Q: The target is a viral HNH nuclease domain-containing protein, possibly just one domain of it: MNIYERLHSKGVLNVATGCIEFSGYRSNGYGIIKLNGKNQKAHRVSYILEHGEIPEGMVVRHKCDNPACFNVAHLELGTQQDNIKDMHERGRSKRVISDMDIAEIQASKESSKTLADRYGVTTRRINQLR

The starting binder is an antibody Fv, numbered sequentially along each chain: VH: DVQLQESGPSLVKPSQTLSLTCSVTGDSIKASRWSWIRKFPGNRLEYMGYVLNDRIRKYNPSLKSRISITRDTSKNQYYLDLNSVTTEDTATYYCANRILDYWGQGTLVTVSA VL: DIVLTQSPATLSVTPGNSVSLSCRASQSVDWLFHWYQQKSHESPRLLIKYLDFRESGIPSRFRGRGRGTRFRLSINSVETEDFGMYFCQQGFTTRWTFGGGTKLEIK

Predicted complex (target, then binder):
């Protein structure tokens, strides 16, 4: 399989959001794929396959706020400063948690670890909401 | 399908500015890398640089003081300006998108007195 | 700058035979490596991106491989339409560079 096929073989379409969610190993909510002996973030690989290398000083951000998503339509470049600002604006979490998300978290019987991975936040943040 | 078309003068005098336009159809230039490449006599290709958005422009260091790549998203066009040309800038100039997957047809620019 | 050295400069082949074109990088370019074809009076055409990913519409007789600093483009059973120039390109650094090219010509 070529690099594109290897990435997309691990993609699961979420029809409600249009996200293509990485189904393999995740670290802090980000999909991780091994290419040429090196671990790579799946969304960064998806961006590079479509647009080329990521310029120095730039990061690939999710428009959808789903760290597991690698749908290139949901990705954009930002500065490291833009990424830091967005994290602070999200109430000291890595992702904005909506009122609907809070209700889902509070009603769920799933582990805080599972919920943290789903919402792209720390287990501490999930525990705080419960 | 993306199509790219170069336009501009075919003859430029030494010390003048070479200005080319790339017109793009079939995709928006807003989000992607849009590049200029040139091919010298003798088949040597040189990547000149790109524009990506309003903040990101990267140029080949050998051209940095002479080159400007800009865009106009309302016209879906991007541009090459190369200042202070010499006969060594005689080449076929190409525009290309992203990872150079689509290229324009190329335009020969001759720099001659 | 990363220098890409292509060899041979010219490769003469009878249609139906297979060939392999070489490109060597002065330092590792990871998987950010591409091949282009340019026929007479045409623009360059992307053949294979990211080591081994054939672009849409490229025949399966074209295959790329390589790792680190050594890369090859294989053409199994060369057809008359395959004659022309072949260039390798690295996308690893922000200053992309091309190889000097290999001319594939009829023997």
């Amino acid at each position: 399989m070529n690099i594109y096929e290897r990435l997309h073989s691990k993609g699961v379409l979420n029809v409600a959001t249009g996200c293509i969610e990485f189904s393999g190993y995740r670290s802090n909510g980000y999909g991780i794929i091994k290419l040429n002996g090196k671990n790579q973030k799946a969304h960064r690989v998806s961006y590079i396959l479509e647009h080329g290398e990521i310029p120095e000083g730039m990061v690939v951000r999710h428009k959808c706020d789903n760290p597991a998503c690698f749908n290139v339509a949901h990705l954009e470049l930002g500065t490291q400063q833009d990424n830091i600002k967005d994290m602070h604006e999200r109430g000291r979490s890595k992702r904005v948690i909506s009122d609907m998300d809070i209700a889902e978290i509070q009603a769920s019987k799933e582990s805080s670890k599972t919920l943290a991975d789903r919402y792209g936040v720390t287990t501490r943040r999930i525990n705080q909401l419960r | 399908d993306v199509q790219l078309q170069e336009s501009g003068p075919s003859l430029v005098k030494p010390s003048q500015t070479l200005s080319l336009t790339c017109s793009v159809t079939g995709d928006s230039i807003k989000a992607s890398r849009w590049s200029w490449i040139r091919k010298f006599p003798g088949n040597r290709l040189e990547y000149m640089g790109y524009v990506l958005n309003d903040r990101i422009r990267k140029y080949n260091p050998s051209l940095k003081s002479r080159i400007s790549i800009t865009r106009d998203t309302s016209k879906n066009q991007y541009y090459l300006d190369l200042n202070s040309v010499t006969t060594e800038d005689t080449a076929t100039y190409y525009c290309a998108n992203r990872i150079l997957d689509y290229w324009g047809q190329g335009t020969l620019v001759t720099v001659s007195a | 700058d990363i220098v890409l050295t292509q060899s041979p400069a010219t490769l003469s082949v009878t249609p139906g035979n297979s060939v392999s074109l070489s490109c060597r990088a002065s330092q590792s370019v990871d998987w950010l490596f591409h091949w282009y074809q340019q026929k007479s009076h045409e623009s360059p055409r992307l053949l294979i991106k990211y080591l081994d990913f054939r672009e849409s519409g490229i025949p399966s007789r074209f295959r790329g491989r390589g790792r680190g600093t050594r890369f090859r483009l294989s053409i199994n059973s060369v057809e008359t339409e395959d004659f022309g120039m072949y260039f390798c390109q690295q996308g690893f650094t922000t200053r992309w560079t091309f190889g000097g090219g290999t001319k594939l010509e009829i023997k």

Where do they meet?

A: Light Trp31 lies against a hydrophobic patch formed by the target's Ile3, Leu35, Val45 and Ile48. Nearby, heavy Arg33 and light Trp96 engage Glu53 in a target loop, while heavy Ile56 covers the target's Pro55 and Met58. All structures and binding effects here are computed, not measured. Each design is compared with the template, the leading sequence at that point.

Q: Light Tyr50, in CDR-L2, rests against the target's Ile48 and Leu49 and hydrogen-bonds to the Ile48 backbone. Is Tyr50→Pro a predicted upgrade or downgrade?

A: A large downgrade, with no reliable placement on the target. Proline lacks both the aromatic surface and the hydroxyl, and may distort the loop.

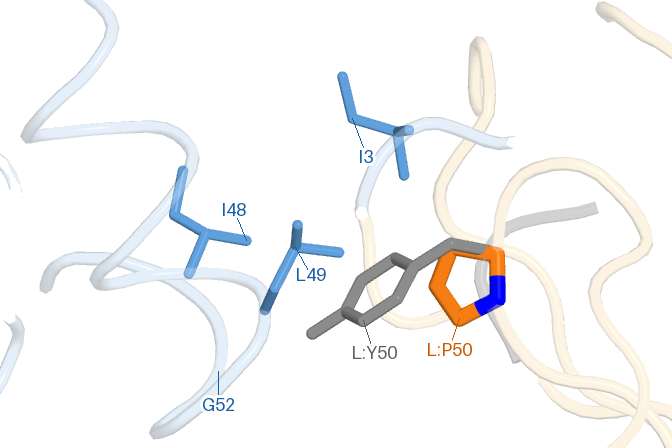
Light Tyr50→Pro near target Ile3, Ile48, Leu49 and Gly52, with the old side chain gray, the new one orange and the target blue. Only one of the repeated predictions is pictured each time, with dashes for its possible hydrogen bonds; the text goes by what most predictions agree on, which may be fewer bonds.

Q: Light Thr94, in CDR-L3, only grazes target Glu53. Is Thr94→Asp worth pursuing?

A: Yes, it is predicted to bind better and becomes the template. Asp94 sits near the target's Glu53 and Glu56, whose like charges hardly explain a gain. New contacts elsewhere may contribute: heavy Arg33 settles against Glu53, and light Trp31 reaches target Leu49.

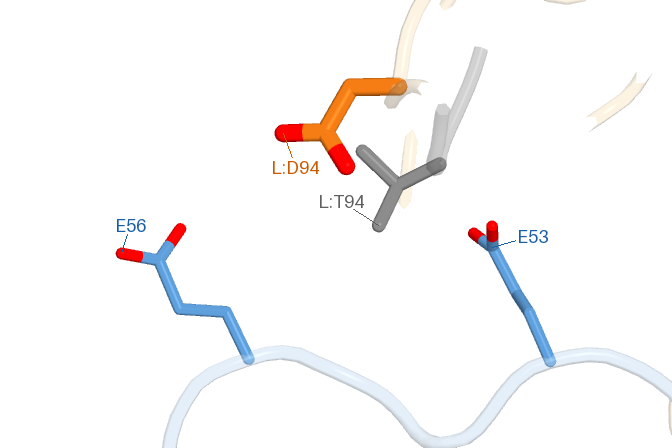
Light Thr94→Asp beside target Glu53 and Glu56.

Q: Heavy Tyr50, in CDR-H2, brushes target Pro55. Would you expect Tyr50→Phe to destabilise the complex?

A: No, the complex is likely stabilised, and the substitution is kept. Phe50 lies against Pro55, so losing the hydroxyl may let the rings fit more closely. Hydrogen bonds also appear from heavy Lys58, light Ser28 and light Tyr50 to the target's Glu56 backbone, Lys38 and Glu53, respectively.

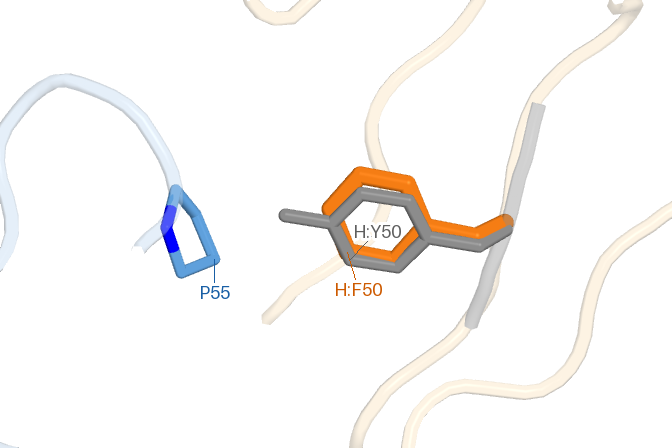
Heavy Tyr50→Phe beside target Pro55, with the old binder laid onto the new pose.

Q: Light Phe53, in CDR-L2, covers the target's Asn2 and Tyr4. Is Phe53→Leu an upgrade or a downgrade?

A: A predicted downgrade. Leu53 keeps Tyr4 but loses Asn2, although neighbouring light Leu51 and Asp52 gain contacts. In this template, a flat ring may span the pair better.

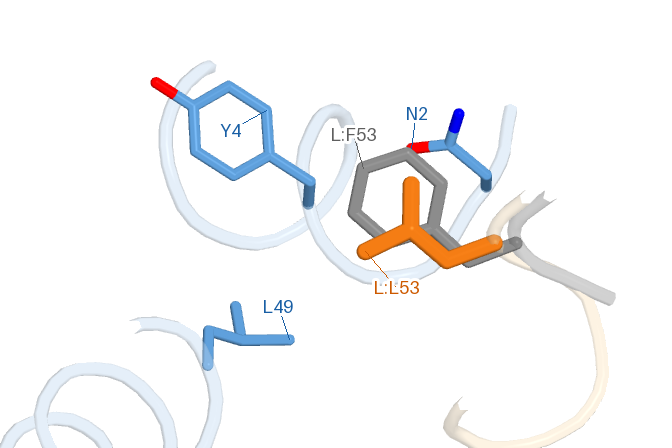
Light Phe53→Leu near target Asn2, Tyr4 and Leu49.

Q: Is light Phe53→Met, at that same spot, worth pursuing?

A: No, predicted binding is far worse. Met53 touches both residues and adds target Leu49, so local contacts don't explain it. The cost may lie in the hydrogen bonds lost from heavy Lys58 and light Ser28.

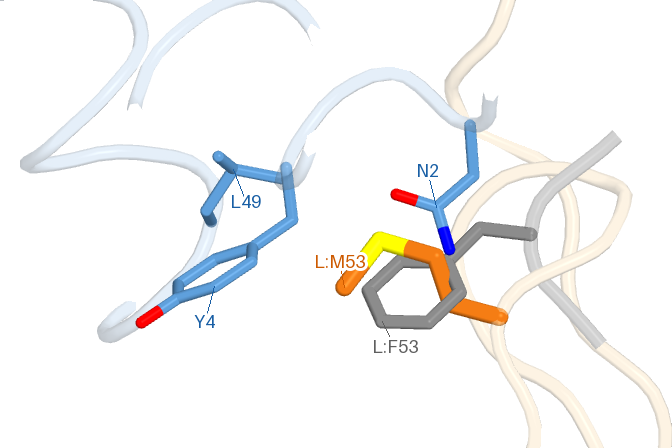
Light Phe53→Met near target Asn2, Tyr4 and Leu49.

Q: Heavy Arg33 hydrogen-bonds to the backbone of target Glu53, which light Gly91 skims. Light Asp94 now lies along target Pro55 and Glu56, making hydrogen bonds involving the backbone. Would heavy Arg33→Ile with light Gly91→Tyr and Asp94→Glu destabilise the complex?

A: Yes, likely severely, and no dependable binding geometry emerges. Isoleucine removes a positive hydrogen-bond donor beside an acidic loop, and tyrosine may crowd it, but the three effects can't be separated.

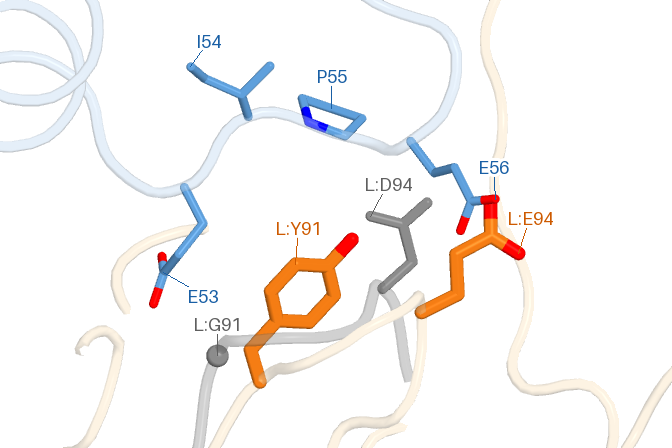
Light Asp94→Glu and Gly91→Tyr near target Glu53, Ile54, Pro55 and Glu56.

Q: Heavy Ile99, in CDR-H3, grazes target Gly52 and Glu53. Light Phe53 still covers Asn2 and Tyr4, and light Gly91 skims Glu53. Is heavy Ile99→Pro with light Phe53→Met and Gly91→Ser an upgrade or a downgrade?

A: A predicted upgrade, and all three enter the template. Ser91 hydrogen-bonds to Glu53, Met53 touches target Asn2 and Leu49, and Pro99 makes little contact. A small hydroxyl meeting a carboxylate is a plausible benefit, though nothing isolates it. Met53 fared badly alone, so its effect may depend on context, or the others may outweigh it.

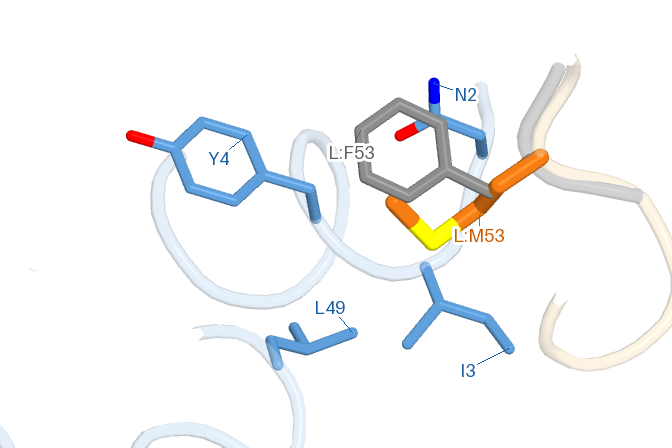
Light Phe53→Met near target Asn2, Ile3, Tyr4 and Leu49.

Q: Heavy Arg98, in CDR-H3, now only brushes target His51. Is Arg98→Met worth pursuing?

A: No, it is predicted to bind worse. Met98 is equally peripheral, and hydrogen bonds are gained elsewhere, so contacts offer no explanation. Positive charge near this acidic stretch may help at a distance.

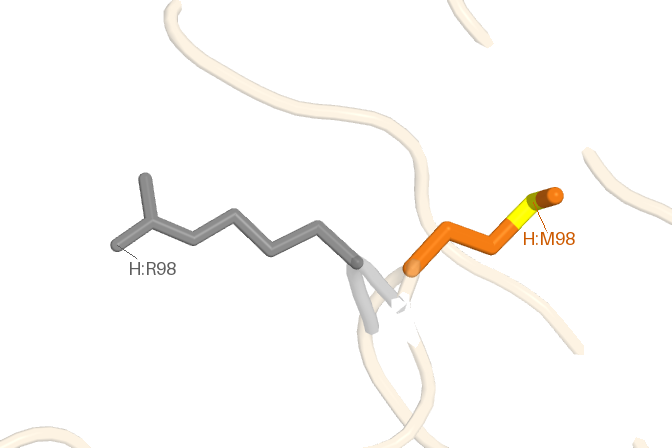
Heavy Arg98→Met, with the old binder laid onto the new pose and no target residue close enough to draw.

Q: Light His34, in CDR-L1, makes marginal contact with target Glu53. Would His34→Val destabilise the complex?

A: Yes, that is the prediction. Val34 has no consistent target contact, and although heavy Arg33 and Arg98 gain salt bridges to Glu53, they don't compensate. Histidine may provide a polar setting for that glutamate or support the surrounding loops.

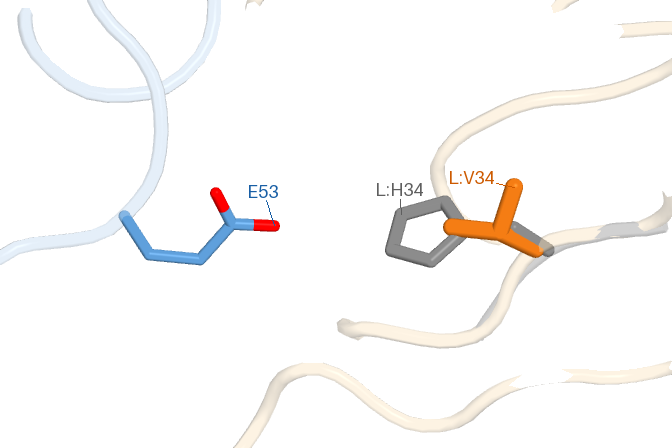
Light His34→Val near target Glu53.

Q: Light Leu32, next to Trp31, grazes target Ile48 and Glu53. Is Leu32→Ile an upgrade or a downgrade?

A: A large predicted downgrade. Ile32 presses more closely on both, but the antibody shifts, and light Ser28 and Asp30 lose their bonds with the target's Lys38 and Asn36. Branching next to the backbone may displace CDR-L1.

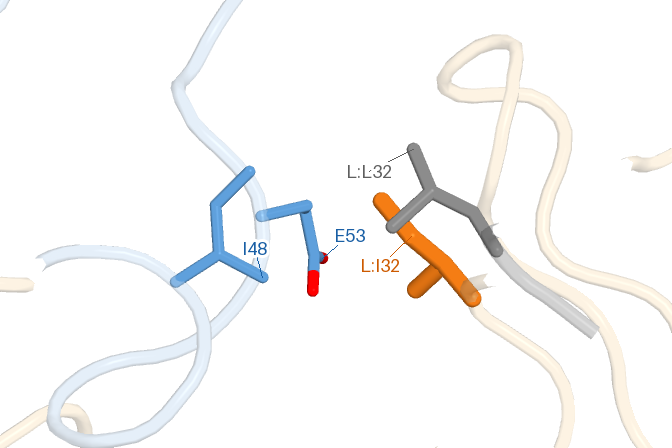
Light Leu32→Ile beside target Ile48 and Glu53.

Q: Heavy Phe50 touches target Pro55, heavy Ile56 covers Pro55 and Met58, and light Asp94 holds Pro55 and Glu56. Is heavy Phe50→Pro and Ile56→Val with light Asp94→Pro worth pursuing?

A: No, predicted binding is far worse. The antibody repositions, both heavy residues lose steady contact, and Pro94 hardly reaches Glu56. Smaller side chains probably uncover Pro55, and proline has no backbone NH to donate, though the blame can't be divided.

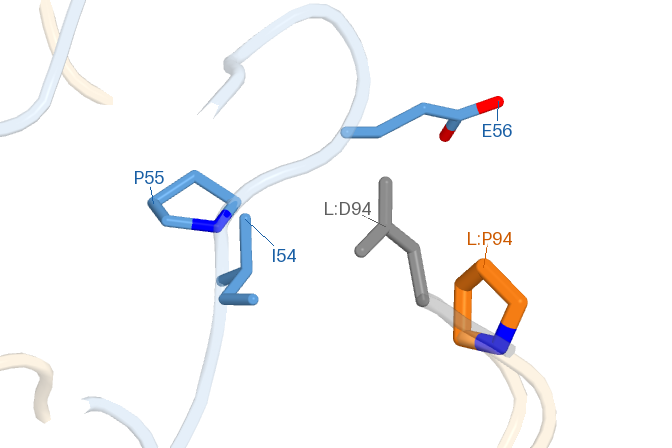
Light Asp94→Pro near target Ile54, Pro55 and Glu56.

Q: Light Tyr50 and Ser91 both hydrogen-bond to target Glu53, Tyr50 also covers Ile48 and Leu49, and light Thr93 skims Glu56. Would light Tyr50→Trp, Ser91→Leu and Thr93→Phe together destabilise the complex?

A: Yes, likely severely, with no credible docking. The combination removes both hydroxyls that bond to Glu53 and adds bulk, either of which could be responsible.

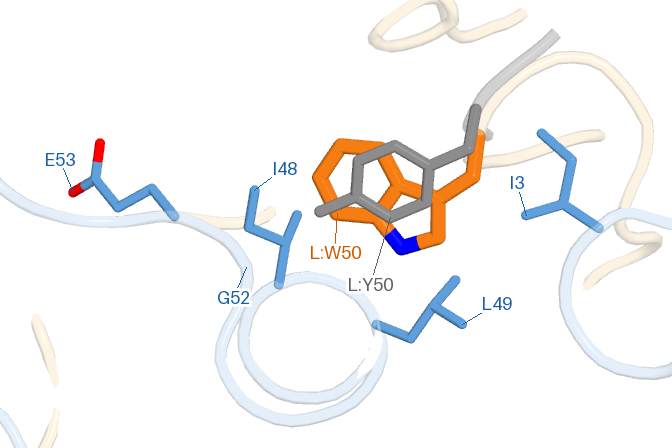
Light Tyr50→Trp near target Ile3, Ile48, Leu49, Gly52 and Glu53.

Q: Heavy Lys58 bonds to the backbone of target Glu56. Light Leu32 grazes Ile48 and Glu53, and light Leu51 grazes Ile3 and Asn36. Is heavy Lys58→His with light Leu32→Lys and Leu51→Ser an upgrade or a downgrade?

A: A large predicted downgrade, leaving the placement uncertain. Histidine may fall short of Glu56, and two leucines turn polar beside the hydrophobic patch. No single culprit can be named.

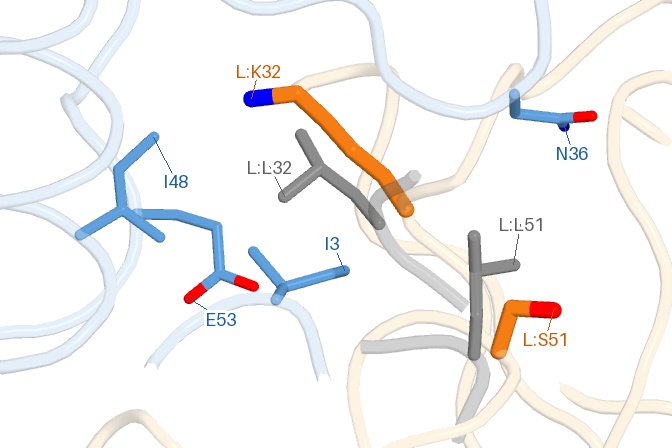
Light Leu32→Lys and Leu51→Ser near target Ile3, Asn36, Ile48 and Glu53, with the variant laid onto the earlier design's pose.

Q: Light Leu51 skims target Ile3 and Asn36, while light Ser91 and Trp96 both meet Glu53. Is light Leu51→Ala with Ser91→Asp and Trp96→Tyr worth pursuing?

A: No, it is predicted to bind far worse, without a trustworthy arrangement. Asp91 would replace a hydrogen-bond donor with a negative charge facing Glu53, a plausible cause, though the two smaller side chains may also matter.

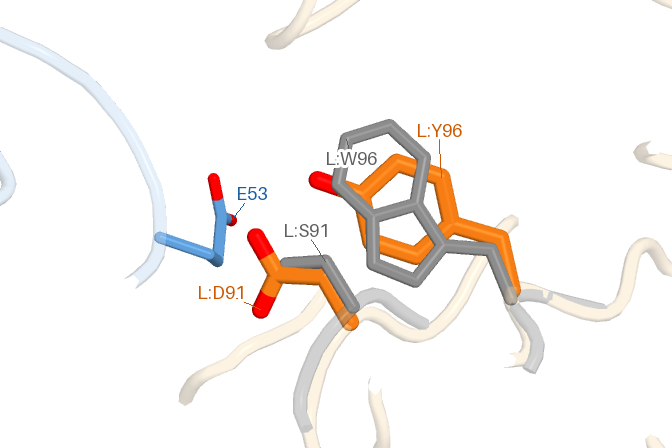
Light Ser91→Asp and Trp96→Tyr near target Glu53, with the variant laid onto the earlier design's pose.

Q: Light Ser28, in CDR-L1, hydrogen-bonds to target Lys38. Would Ser28→Asp destabilise the complex?

A: Yes, it is likely destabilised, even though Asp28 forms a salt bridge with Lys38. Light Asp30 already pairs with that lysine, so a second carboxylate may add more repulsion and desolvation cost than attraction.

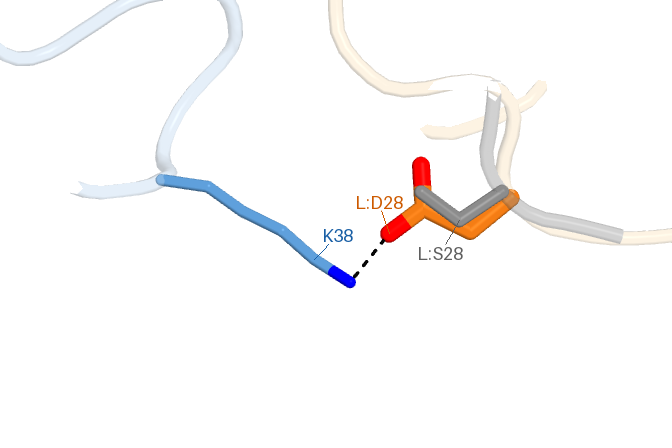
Light Ser28→Asp beside target Lys38, with the old binder laid onto the new pose.

Q: Light Leu51 still only brushes target Ile3 and Asn36. Is Leu51→Ile an upgrade or a downgrade?

A: Neither; it is predicted to be a sideways move, and leucine stays. Ile51 sits against Asn36, and light Leu32 closes on Glu53. This edge position seems to accept either shape.

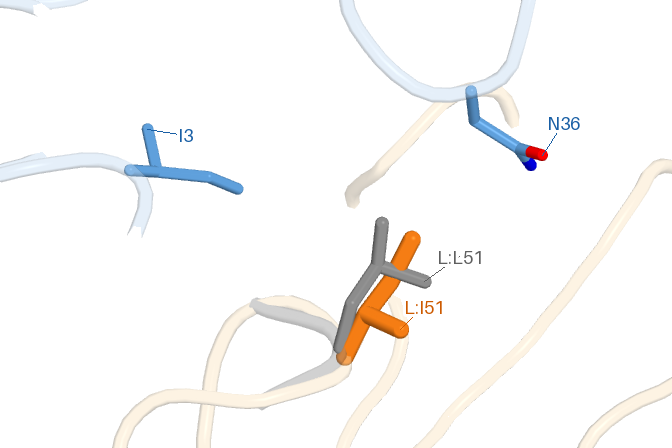
Light Leu51→Ile near target Ile3 and Asn36.

Q: Which design comes out best overall?

A: The one carrying heavy Tyr50→Phe and Ile99→Pro with light Phe53→Met, Gly91→Ser and Thr94→Asp. It is predicted to bind far better than the start, with a confidently modelled interface.

Its sequence is: VH: DVQLQESGPSLVKPSQTLSLTCSVTGDSIKASRWSWIRKFPGNRLEYMGFVLNDRIRKYNPSLKSRISITRDTSKNQYYLDLNSVTTEDTATYYCANRPLDYWGQGTLVTVSA VL: DIVLTQSPATLSVTPGNSVSLSCRASQSVDWLFHWYQQKSHESPRLLIKYLDMRESGIPSRFRGRGRGTRFRLSINSVETEDFGMYFCQQSFTDRWTFGGGTKLEIK

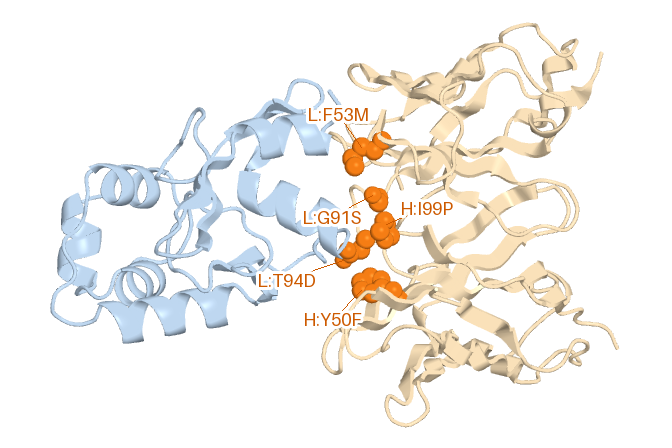
The whole final complex, with the target pale blue, the binder pale orange and side chains that differ from the start as orange spheres.

Q: What does this target want from a binder?

A: The predictions favor hydrophobic cover for two areas: light Trp31 and Tyr50 over the patch around target Ile48 and Leu49, and heavy Phe50, Leu52 and Ile56 around target Pro55. Between them, target Glu53 suits hydroxyls at light 50 and 91, backed by light Trp96 and heavy Arg33. Light Asp94 and heavy Lys58 hold target Glu56 through hydrogen bonds involving the backbone, while light Ser28 and Asp30 secure target Lys38.

They also favor keeping heavy Arg98, light His34 and light Leu32, despite their slight contacts. Avoid proline at light 50, an extra acid at light 28, and replacing the ring at light 53 on its own. Bulk or negative charge at light 91 is suspect, though seen only in combinations. An added contact or salt bridge does not by itself mean better predicted binding.